# Reshaping a helical minibinder against a YbaB/EbfC family protein

The starting design was an 81-residue minibinder of three helices, rich in glutamate and arginine, and it had no well-defined position on its target. That target was a YbaB/EbfC family nucleoid-associated protein from a Saprospiraceae bacterium.

Target sequence: MIDQLFGNLEEQQKQMKENLRKIPVTVQSADGAISIEMNAAREIRNVSISESALEENGVEYVEDILVTLLNEAMDKVQIEESNAMQTQMQQLLPGGLGGLSSLFK

Starting design: SPPTRAERARENADYIARKAEVIAEVGSPEALEALLRRFREAVEESGIEDPEVRRELERVGEVFEEAIRRAAERERREREQ

In silico complex, binder last:
């Protein structure tokens, strides 16, 4: 009971990490033959490369697309992480950060 | 007796600082910097001028700054290994 205010800090951190893990980030090539799945906790969940992408284009093409997709995925992960951080902050204050005057007045 | 304005500000600042600690262990430096920037913008937009309240809000900003330093150090260590 006494620990309800502060004794669950480690549990709250674990829960936040788990919440980030549930937010998917997917990028793929235009035809869908190459795709990357990540989550907002910056974990890579899957890399998929079709046999046709290799057969029709070769390894260097696939490598070039993967570099592009990885950079796109990391950008999207940062956006989703930032959104999640702002959501966490909104749970502190009614109306989010815009509610500071009511909370501190 | 009810808490004074300064006591309420300190309690609310403590609550926000504890949430920043939760976020510090899971946030990137970039996300935490964006959040700190939004927090400071909200403080300025609030129009709060009471110096005791302003001091507590500045203390929250310092907690965010420390969280950012920890996140940056964590990323640097990960790149070196």
């Amino acid at each position: 009971m006494i620990d309800q205010l502060f004794g669950n800090l480690e549990e709250q951190q674990k829960q936040m990490k788990e919440n980030l893990r549930k937010i998917p980030v997917t990028v793929q090539s235009a035809d869908g033959a190459i795709s990357i799945e990540m989550n907002a906790a910056r974990e890579i969940r899957n890399v998929s490369i079709s046999e046709s992408a290799l057969e029709e284009n070769g390894v260097e093409y696939v490598e070039d697309i993967l570099v592009t997709l990885l950079n796109e995925a990391m950008d999207k992960v940062q956006i989703e992480e930032s959104n999640a951080m702002q959501t966490q902050m909104q749970q502190l204050l009614p109306g989010g950060l815009g509610g500071l005057s009511s909370l501190f007045k | 007796s009810p808490p004074t304005r300064a006591e309420r500000a300190r309690e609310n600042a403590d609550y926000i600082a504890r949430k920043a600690e939760v976020i510090a262990e899971v946030g990137s430096p970039e996300a935490l910097e964006a959040l700190l920037r939004r927090f400071r913008e909200a403080v300025e937009e609030s129009g709060i001028e009471d110096p005791e309240v302003r001091r507590e809000l500045e203390r929250v900003g310092e907690v965010f700054e420390e969280a950012i330093r920890r996140a940056a150090e964590r990323e640097r260590r990960e790149r070196e290994q």

All structures were computed, and every verdict on binding is a prediction from a modelled interface, not a measurement. Each mutant was made from, and compared with, the best design up to that point, called the parent sequence. Residues belong to the binder unless identified as the target's.

## The first two helices and their connecting loop

The first mutant, Glu21Met/Glu25Thr/Ser46Tyr, removed two acids from helix 1 and put an aromatic ring on helix 2. With the parent sequence unplaced, the old residues had no assignable partners. The mutant came out behind in the prediction. It found no reliable position either, so contacts could not explain the loss.

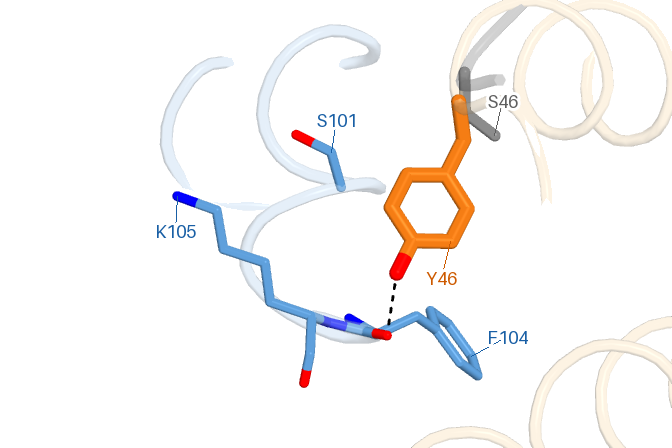
Ser46Tyr near target Ser101, Phe104 and Lys105, with the old side chain gray, the new one orange and the target's residues blue. Dashes in these pictures mark polar contacts in a single prediction; the text follows the consensus of the predictions, so the two can differ.

Glu25His/Ser28Gly changed helix 1 and the following loop, again at residues without known partners. The prediction was for a weaker binder. Its placement remained uncertain, and while glycine may have loosened the loop, no contacts were available to support that idea.

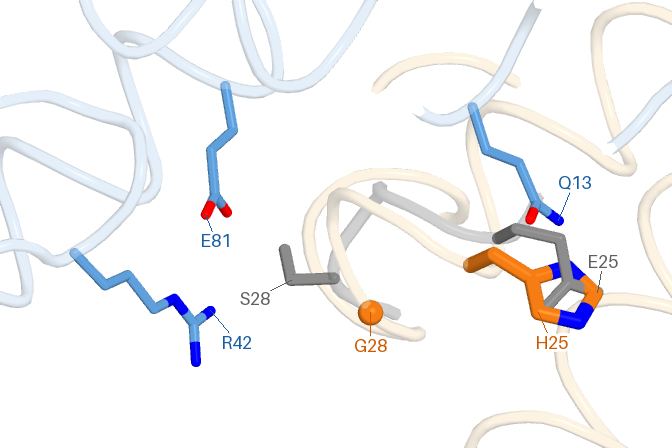
Glu25His and Ser28Gly with target Gln13, Arg42 and Glu81.

Arg18Tyr/Glu75Leu exchanged charges on helices 1 and 3, neither with defined contacts, for more hydrophobic side chains. It came out about level in the prediction, still without a settled position, and was not kept.

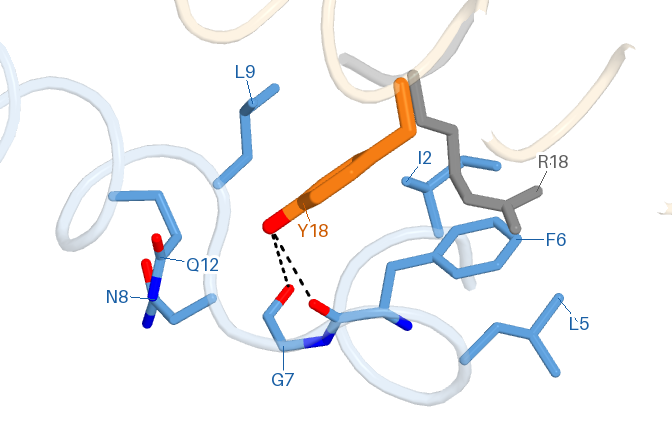
Arg18Tyr beside target Leu5, Phe6, Leu9 and Gln12.

Arg5His/Ala13Lys/Glu75Asp altered two positions early in helix 1 and shortened an acid on helix 3 of the same unplaced parent sequence. It was expected to bind more weakly. No dependable interface emerged to show why.

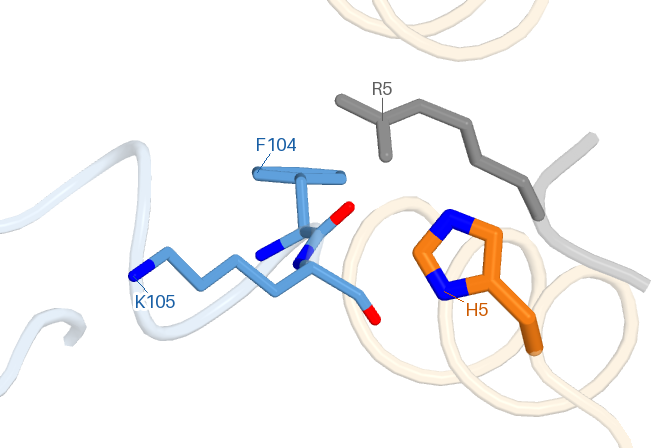
Arg5His next to target Phe104 and Lys105.

Ile23Phe/Ala31Ser added a ring to helix 1 and a hydroxyl to helix 2, where the old residues had no assignable contacts. This mutant came out far ahead in the prediction and became the parent sequence. The binder now sat in a defined position, with Phe23 against target Met16, Met85 and Gln88. Ser31 hydrogen-bonded to target Gln78 and Glu81 and lay against target Glu81, Ser82 and Met85. Flexible methionines accommodate aromatic rings well, and the hydrogen bonds may have fixed the register, although the two contributions could not be separated.

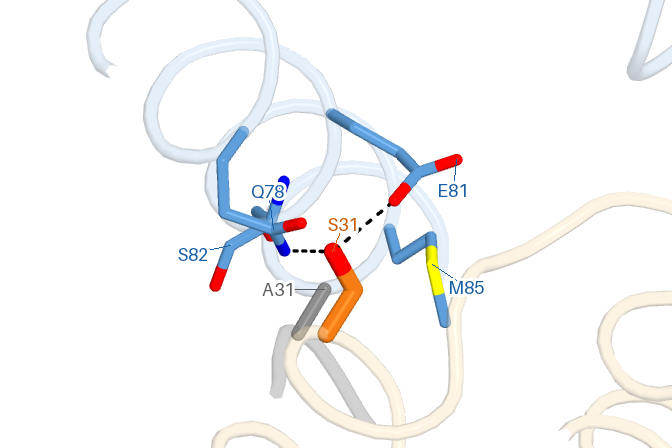
Ala31Ser among target Gln78, Glu81, Ser82 and Met85.

## The target's hydrophobic C-terminus and polar patch

In Asn12Phe/Ala20Ile, the outgoing asparagine had touched target Leu103 and Phe104 and hydrogen-bonded to the backbone of the former. Ala20 had no consistent partner. The pair was expected to make a stronger binder and was carried forward. Phe12 nestled among target Leu93, Leu100, Leu103 and Phe104, while Arg5 and Arg8 also gained contact with that phenylalanine. Burying a ring in this greasy cluster probably outweighed the lost hydrogen bond. Ile20 stayed off the interface, though it could have helped within the binder.

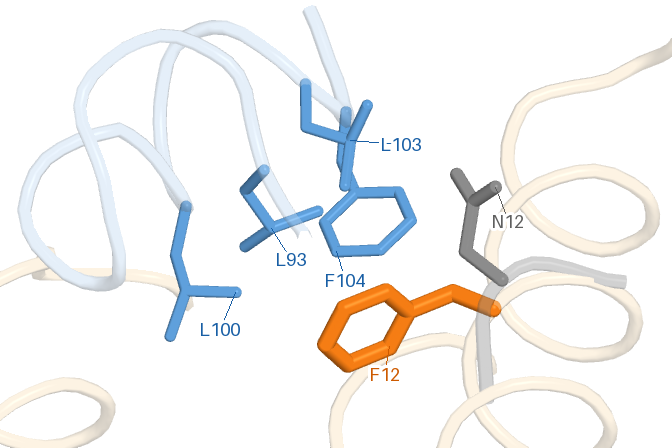
Asn12Phe with target Leu93, Leu100, Leu103 and Phe104.

Next came Arg18Gly/Glu25Tyr/Ser31Lys. Arg18 had grazed target Phe6 and Leu9, Glu25 had rested on target Gln13, and Ser31 had hydrogen-bonded to target Gln78, Glu81 and the Ser82 backbone. The mutant fell far behind in the prediction and could no longer be placed reliably. Lysine was plausibly too long for the serine's polar niche, and glycine may also have destabilized helix 1.

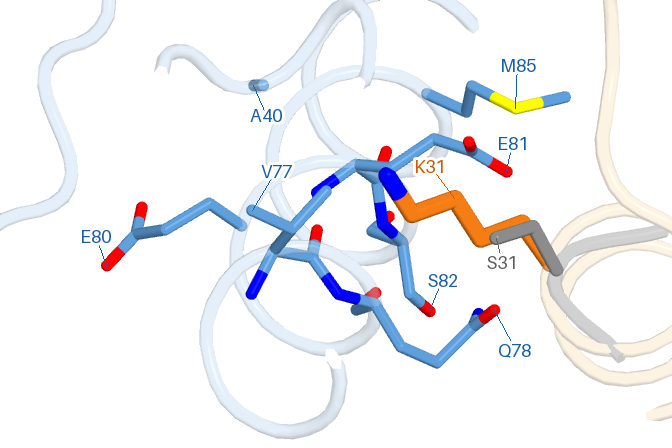
Ser31Lys, laid onto the earlier design's pose, with target Gln78, Glu81, Ser82 and Met85.

Arg8His/Tyr15Asn/Glu30Tyr replaced an arginine bonded to the backbone of target Leu103 and Lys105, a tyrosine lying on target Leu92, and a glutamate against target Gln78. Weaker binding was predicted. His8 retained the arginine's contact with target Phe104 but neither hydrogen bond, and Asn15 had no steady partner. Tyr30 still met target Gln78, but Ser28 and Ser31 lost their bonds to it. Any of these losses could have contributed.

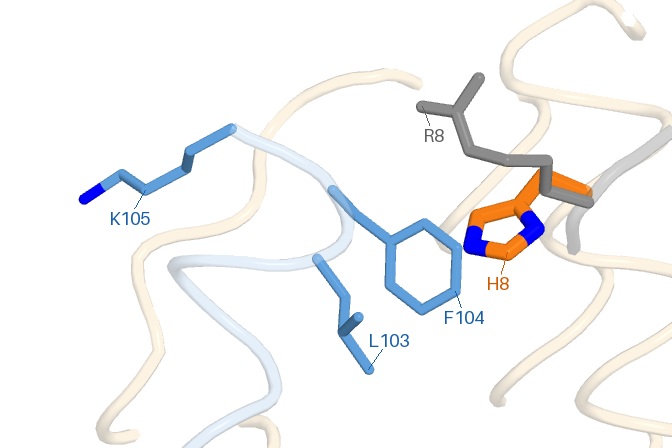
Arg8His alongside target Leu103, Phe104 and Lys105.

## The methionine-rich middle

Leu35Phe/Arg38Asn/Val53Thr involved three packing residues: Leu35 had lain across target Met85, Gln86 and Met89, Arg38 against target Leu97, and Val53 against target Phe104. The result was expected to be a much weaker binder, and its position became uncertain. The ring may have crowded the target helix, while the two polar replacements offered less hydrophobic surface.

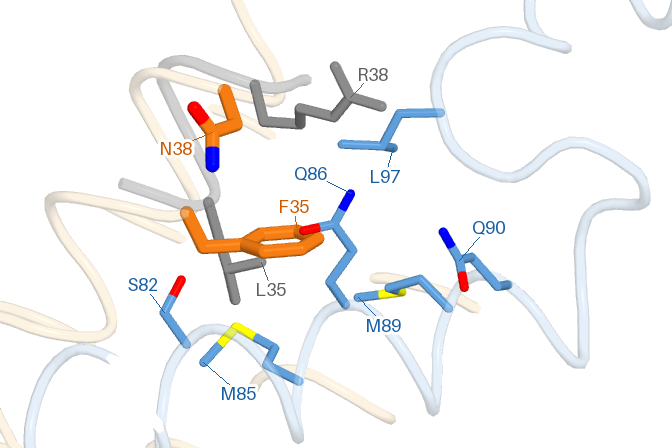
Leu35Phe and Arg38Asn with target Met85, Gln86, Met89 and Leu97.

Before Ile16Leu/Glu30Pro/Ala34Val, Ile16 had pressed on target Met89 and Leu92, Glu30 had met target Gln78, and Ala34 had just reached target Ser82 and Gln86. The prediction put the mutant ahead, and all three substitutions were kept. Leu16 only brushed target Leu92, but Phe23 gained packing on that leucine and on target Met16. Pro30 stayed against target Gln78, and Val34 made fuller contact with target Gln86. The gain may have reflected this repacking, or proline's suitability near the start of a helix.

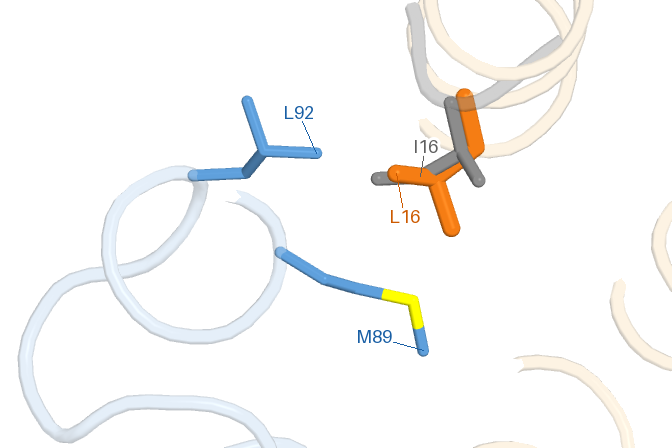
Ile16Leu beside target Met89 and Leu92.

Arg18Ser/Val22Ala/Phe23Trp redistributed bulk along helix 1. Arg18 had skimmed target Leu9, and Val22 had touched target Leu9, Gln12, Gln13 and Met16. Phe23 had sat among target Met16, Met85, Gln88, Met89 and Leu92. A stronger binder was predicted, and it became the parent sequence. Ser18 hydrogen-bonded to target Gln12, and Ala22 stayed on target Leu9 and Gln12. Trp23 kept the old ring's partners except target Met85, which Leu32 picked up. Trimming the neighbours may have let the larger indole settle in.

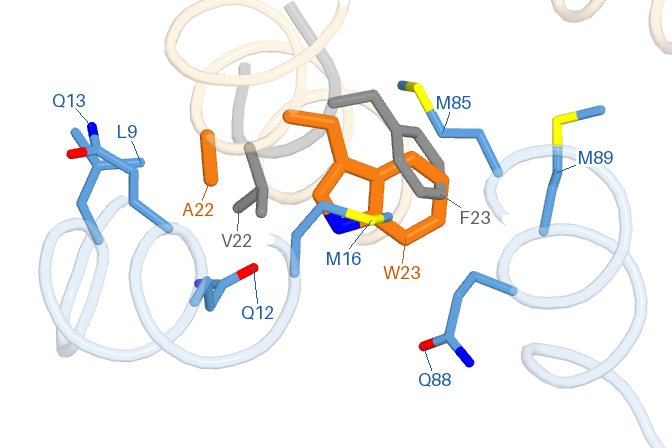
Phe23Trp and Val22Ala with target Leu9, Gln12, Met16, Met85, Gln88 and Met89.

## The polar edges and helix 2

Arg5Ser/Glu25Met/Leu32Thr changed an arginine that had leaned on target Phe104 and bonded to the backbone of target Phe104 and Lys105. Glu25 had touched target Gln13, and Leu32 target Met85. This mutant came out far behind in the prediction, with no trustworthy placement. Serine was probably too short to hold the target's terminus, and threonine may have covered the methionine poorly.

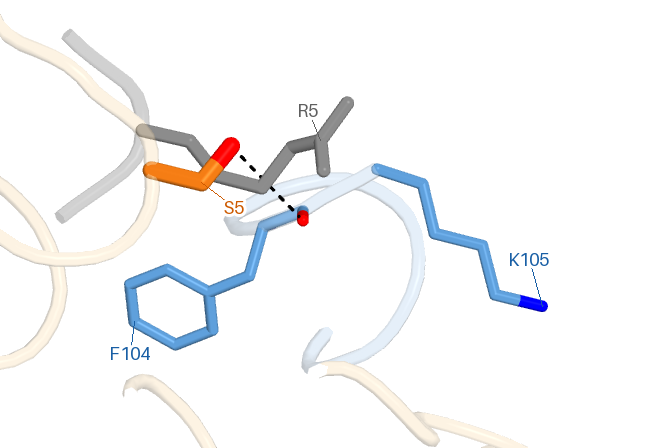
Arg5Ser near target Phe104 and Lys105.

In Glu21Asp/Ser28Met/Arg38Tyr, the original glutamate had only grazed target Leu9, whereas Ser28 had hydrogen-bonded to target Gln78 and Glu81, and Arg38 to target Gln86. Predicted binding dropped sharply, and the complex lost its defined arrangement. Methionine cannot reproduce a hydroxyl's hydrogen bonds, which offered one likely cause. Losing the arginine offered another.

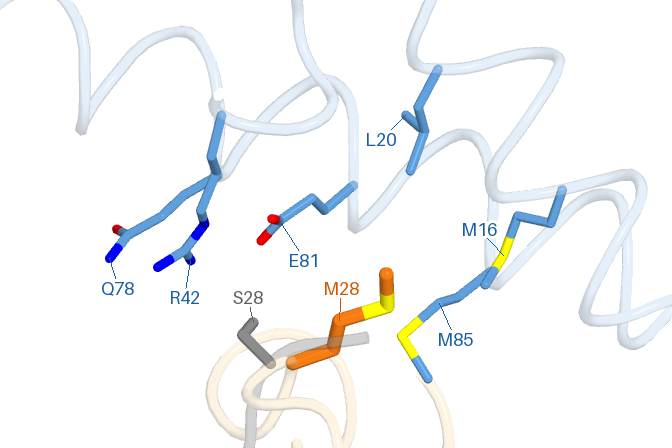
Ser28Met with target Arg42, Gln78, Glu81 and Met85.

Ala9Gly/Leu35Thr shrank two side chains, the alanine that had rested on target Phe104 and the leucine spanning target Met85, Gln86 and Met89. It was expected to be a weaker binder. Gly9 scarcely reached the phenylalanine, and Thr35 kept both methionines but lost the glutamine. Leu16 gained some packing, apparently too little to compensate. Since the Phe35 mutant had also fallen behind, leucine may have been the best-fitting shape of the three.

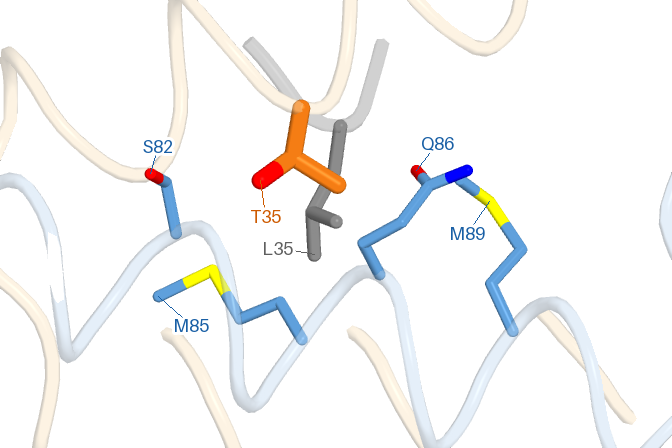
Leu35Thr facing target Ser82, Met85, Gln86 and Met89.

## The binder's loops and their neighbours

Ser46His/Ile48Val altered the end of helix 2 and the next loop, where Ser46 had touched target Ser101 and Ile48 had lain on target Leu100 and Phe104. The prediction placed it behind the parent sequence. His46 met target Gly98 instead, and Val48 only skimmed target Leu100 and Ser101. The shorter valine probably left the hydrophobic cluster less well covered, even though Leu57 now reached target Phe104.

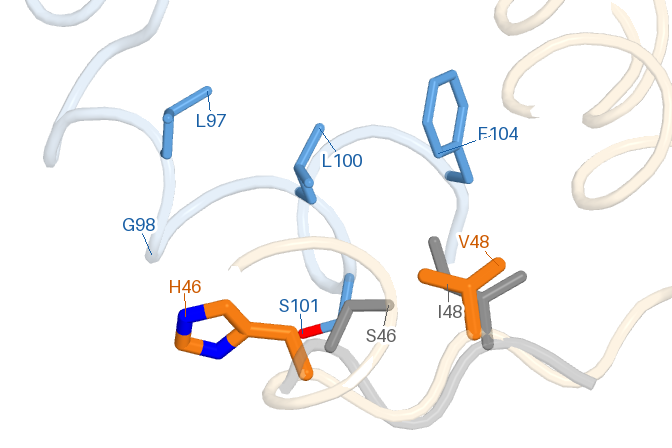
Ser46His and Ile48Val with target Gly98, Leu100, Ser101 and Phe104.

Ala22Ser/Glu25Asp/Ile48Leu made three conservative substitutions. Ala22 had contacted target Leu9 and Gln12, Glu25 target Gln13, and Ile48 target Leu100 and Phe104. A far weaker binder was predicted. Leu48 kept both partners and added target Ser101, so suspicion fell on helix 1. There Ser22 shifted to target Gln13, Asp25 hardly reached that residue, and Ser18 lost its bond to target Gln12. These modest changes did not fully explain so large a drop.

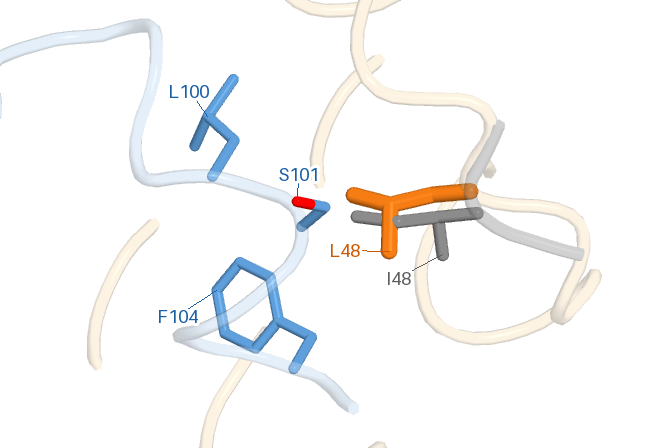
Ile48Leu beside target Leu100, Ser101 and Phe104.

Arg5Thr/Asp14Tyr/Ser28Leu replaced the arginine holding the backbone of target Phe104 and Lys105, an aspartate with no regular partner, and the serine bonded to target Gln78 and Glu81. It trailed far behind in the prediction. Thr5 touched target Phe104 without hydrogen bonding, and Tyr14 reached target Phe6. Leu28 lay against target Arg42 and Glu81, keeping only the bond from its own backbone to the glutamate. The new packing apparently could not repay the lost hydrogen bonds and reduced contact at Phe12, Lys19 and Trp23.

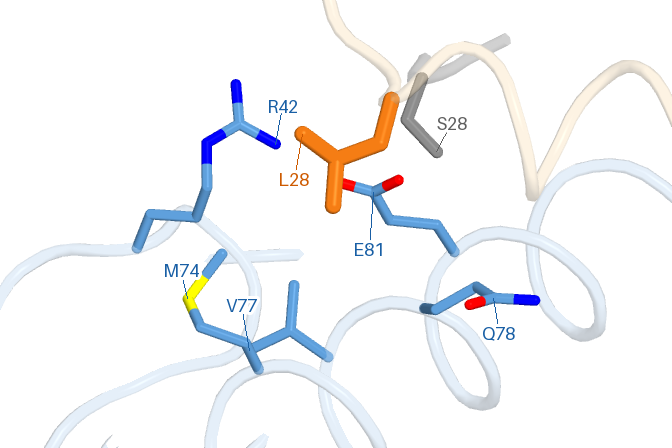
Ser28Leu among target Arg42, Met74, Val77, Gln78 and Glu81.

## The interface as a whole

The best design was the Arg18Ser/Val22Ala/Phe23Trp mutant, which also carried Asn12Phe/Ile16Leu/Ala20Ile/Glu30Pro/Ala31Ser/Ala34Val. Its interface was modelled with confidence, and it was expected to be a far stronger binder than the starting design.

Final design: SPPTRAERAREFADYLASKIEAWAEVGSPPSLEVLLRRFREAVEESGIEDPEVRRELERVGEVFEEAIRRAAERERREREQ

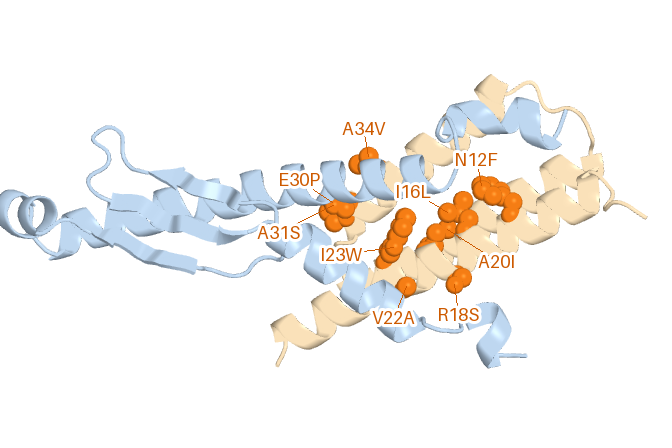
The final complex, with the target pale blue, the binder pale orange and the side chains that differ from the start as orange spheres.

Because substitutions always came in groups, preferences at single positions remain inferences. The predictions favored two aromatic anchors. Phe12 occupied the cluster of target Leu93, Leu100 and Phe104, with Ala9, Ile48 and Val53 adding nonpolar cover. A large ring at position 23, tryptophan in the best design, bridged target Met16 and Met89, with a small Ala22 beside it. Val26 also met target Met16, while Leu32 and Leu35 covered target Met85.

Around these, the predictions favored polar side chains of suitable reach: serines at 28 and 31 for target Gln78 and Glu81, serine at 18 for target Gln12, arginines at 5 and 8 for the target's C-terminal backbone, and arginine at 38 for target Gln86. Every mutant that replaced Glu25, which lay against target Gln13, fell behind. The predictions also argued against bulky residues at 28 or 31, shorter ones at 5, 8 or 38, glycine within helix 1, and polar replacements for the aliphatic residues lining the interface.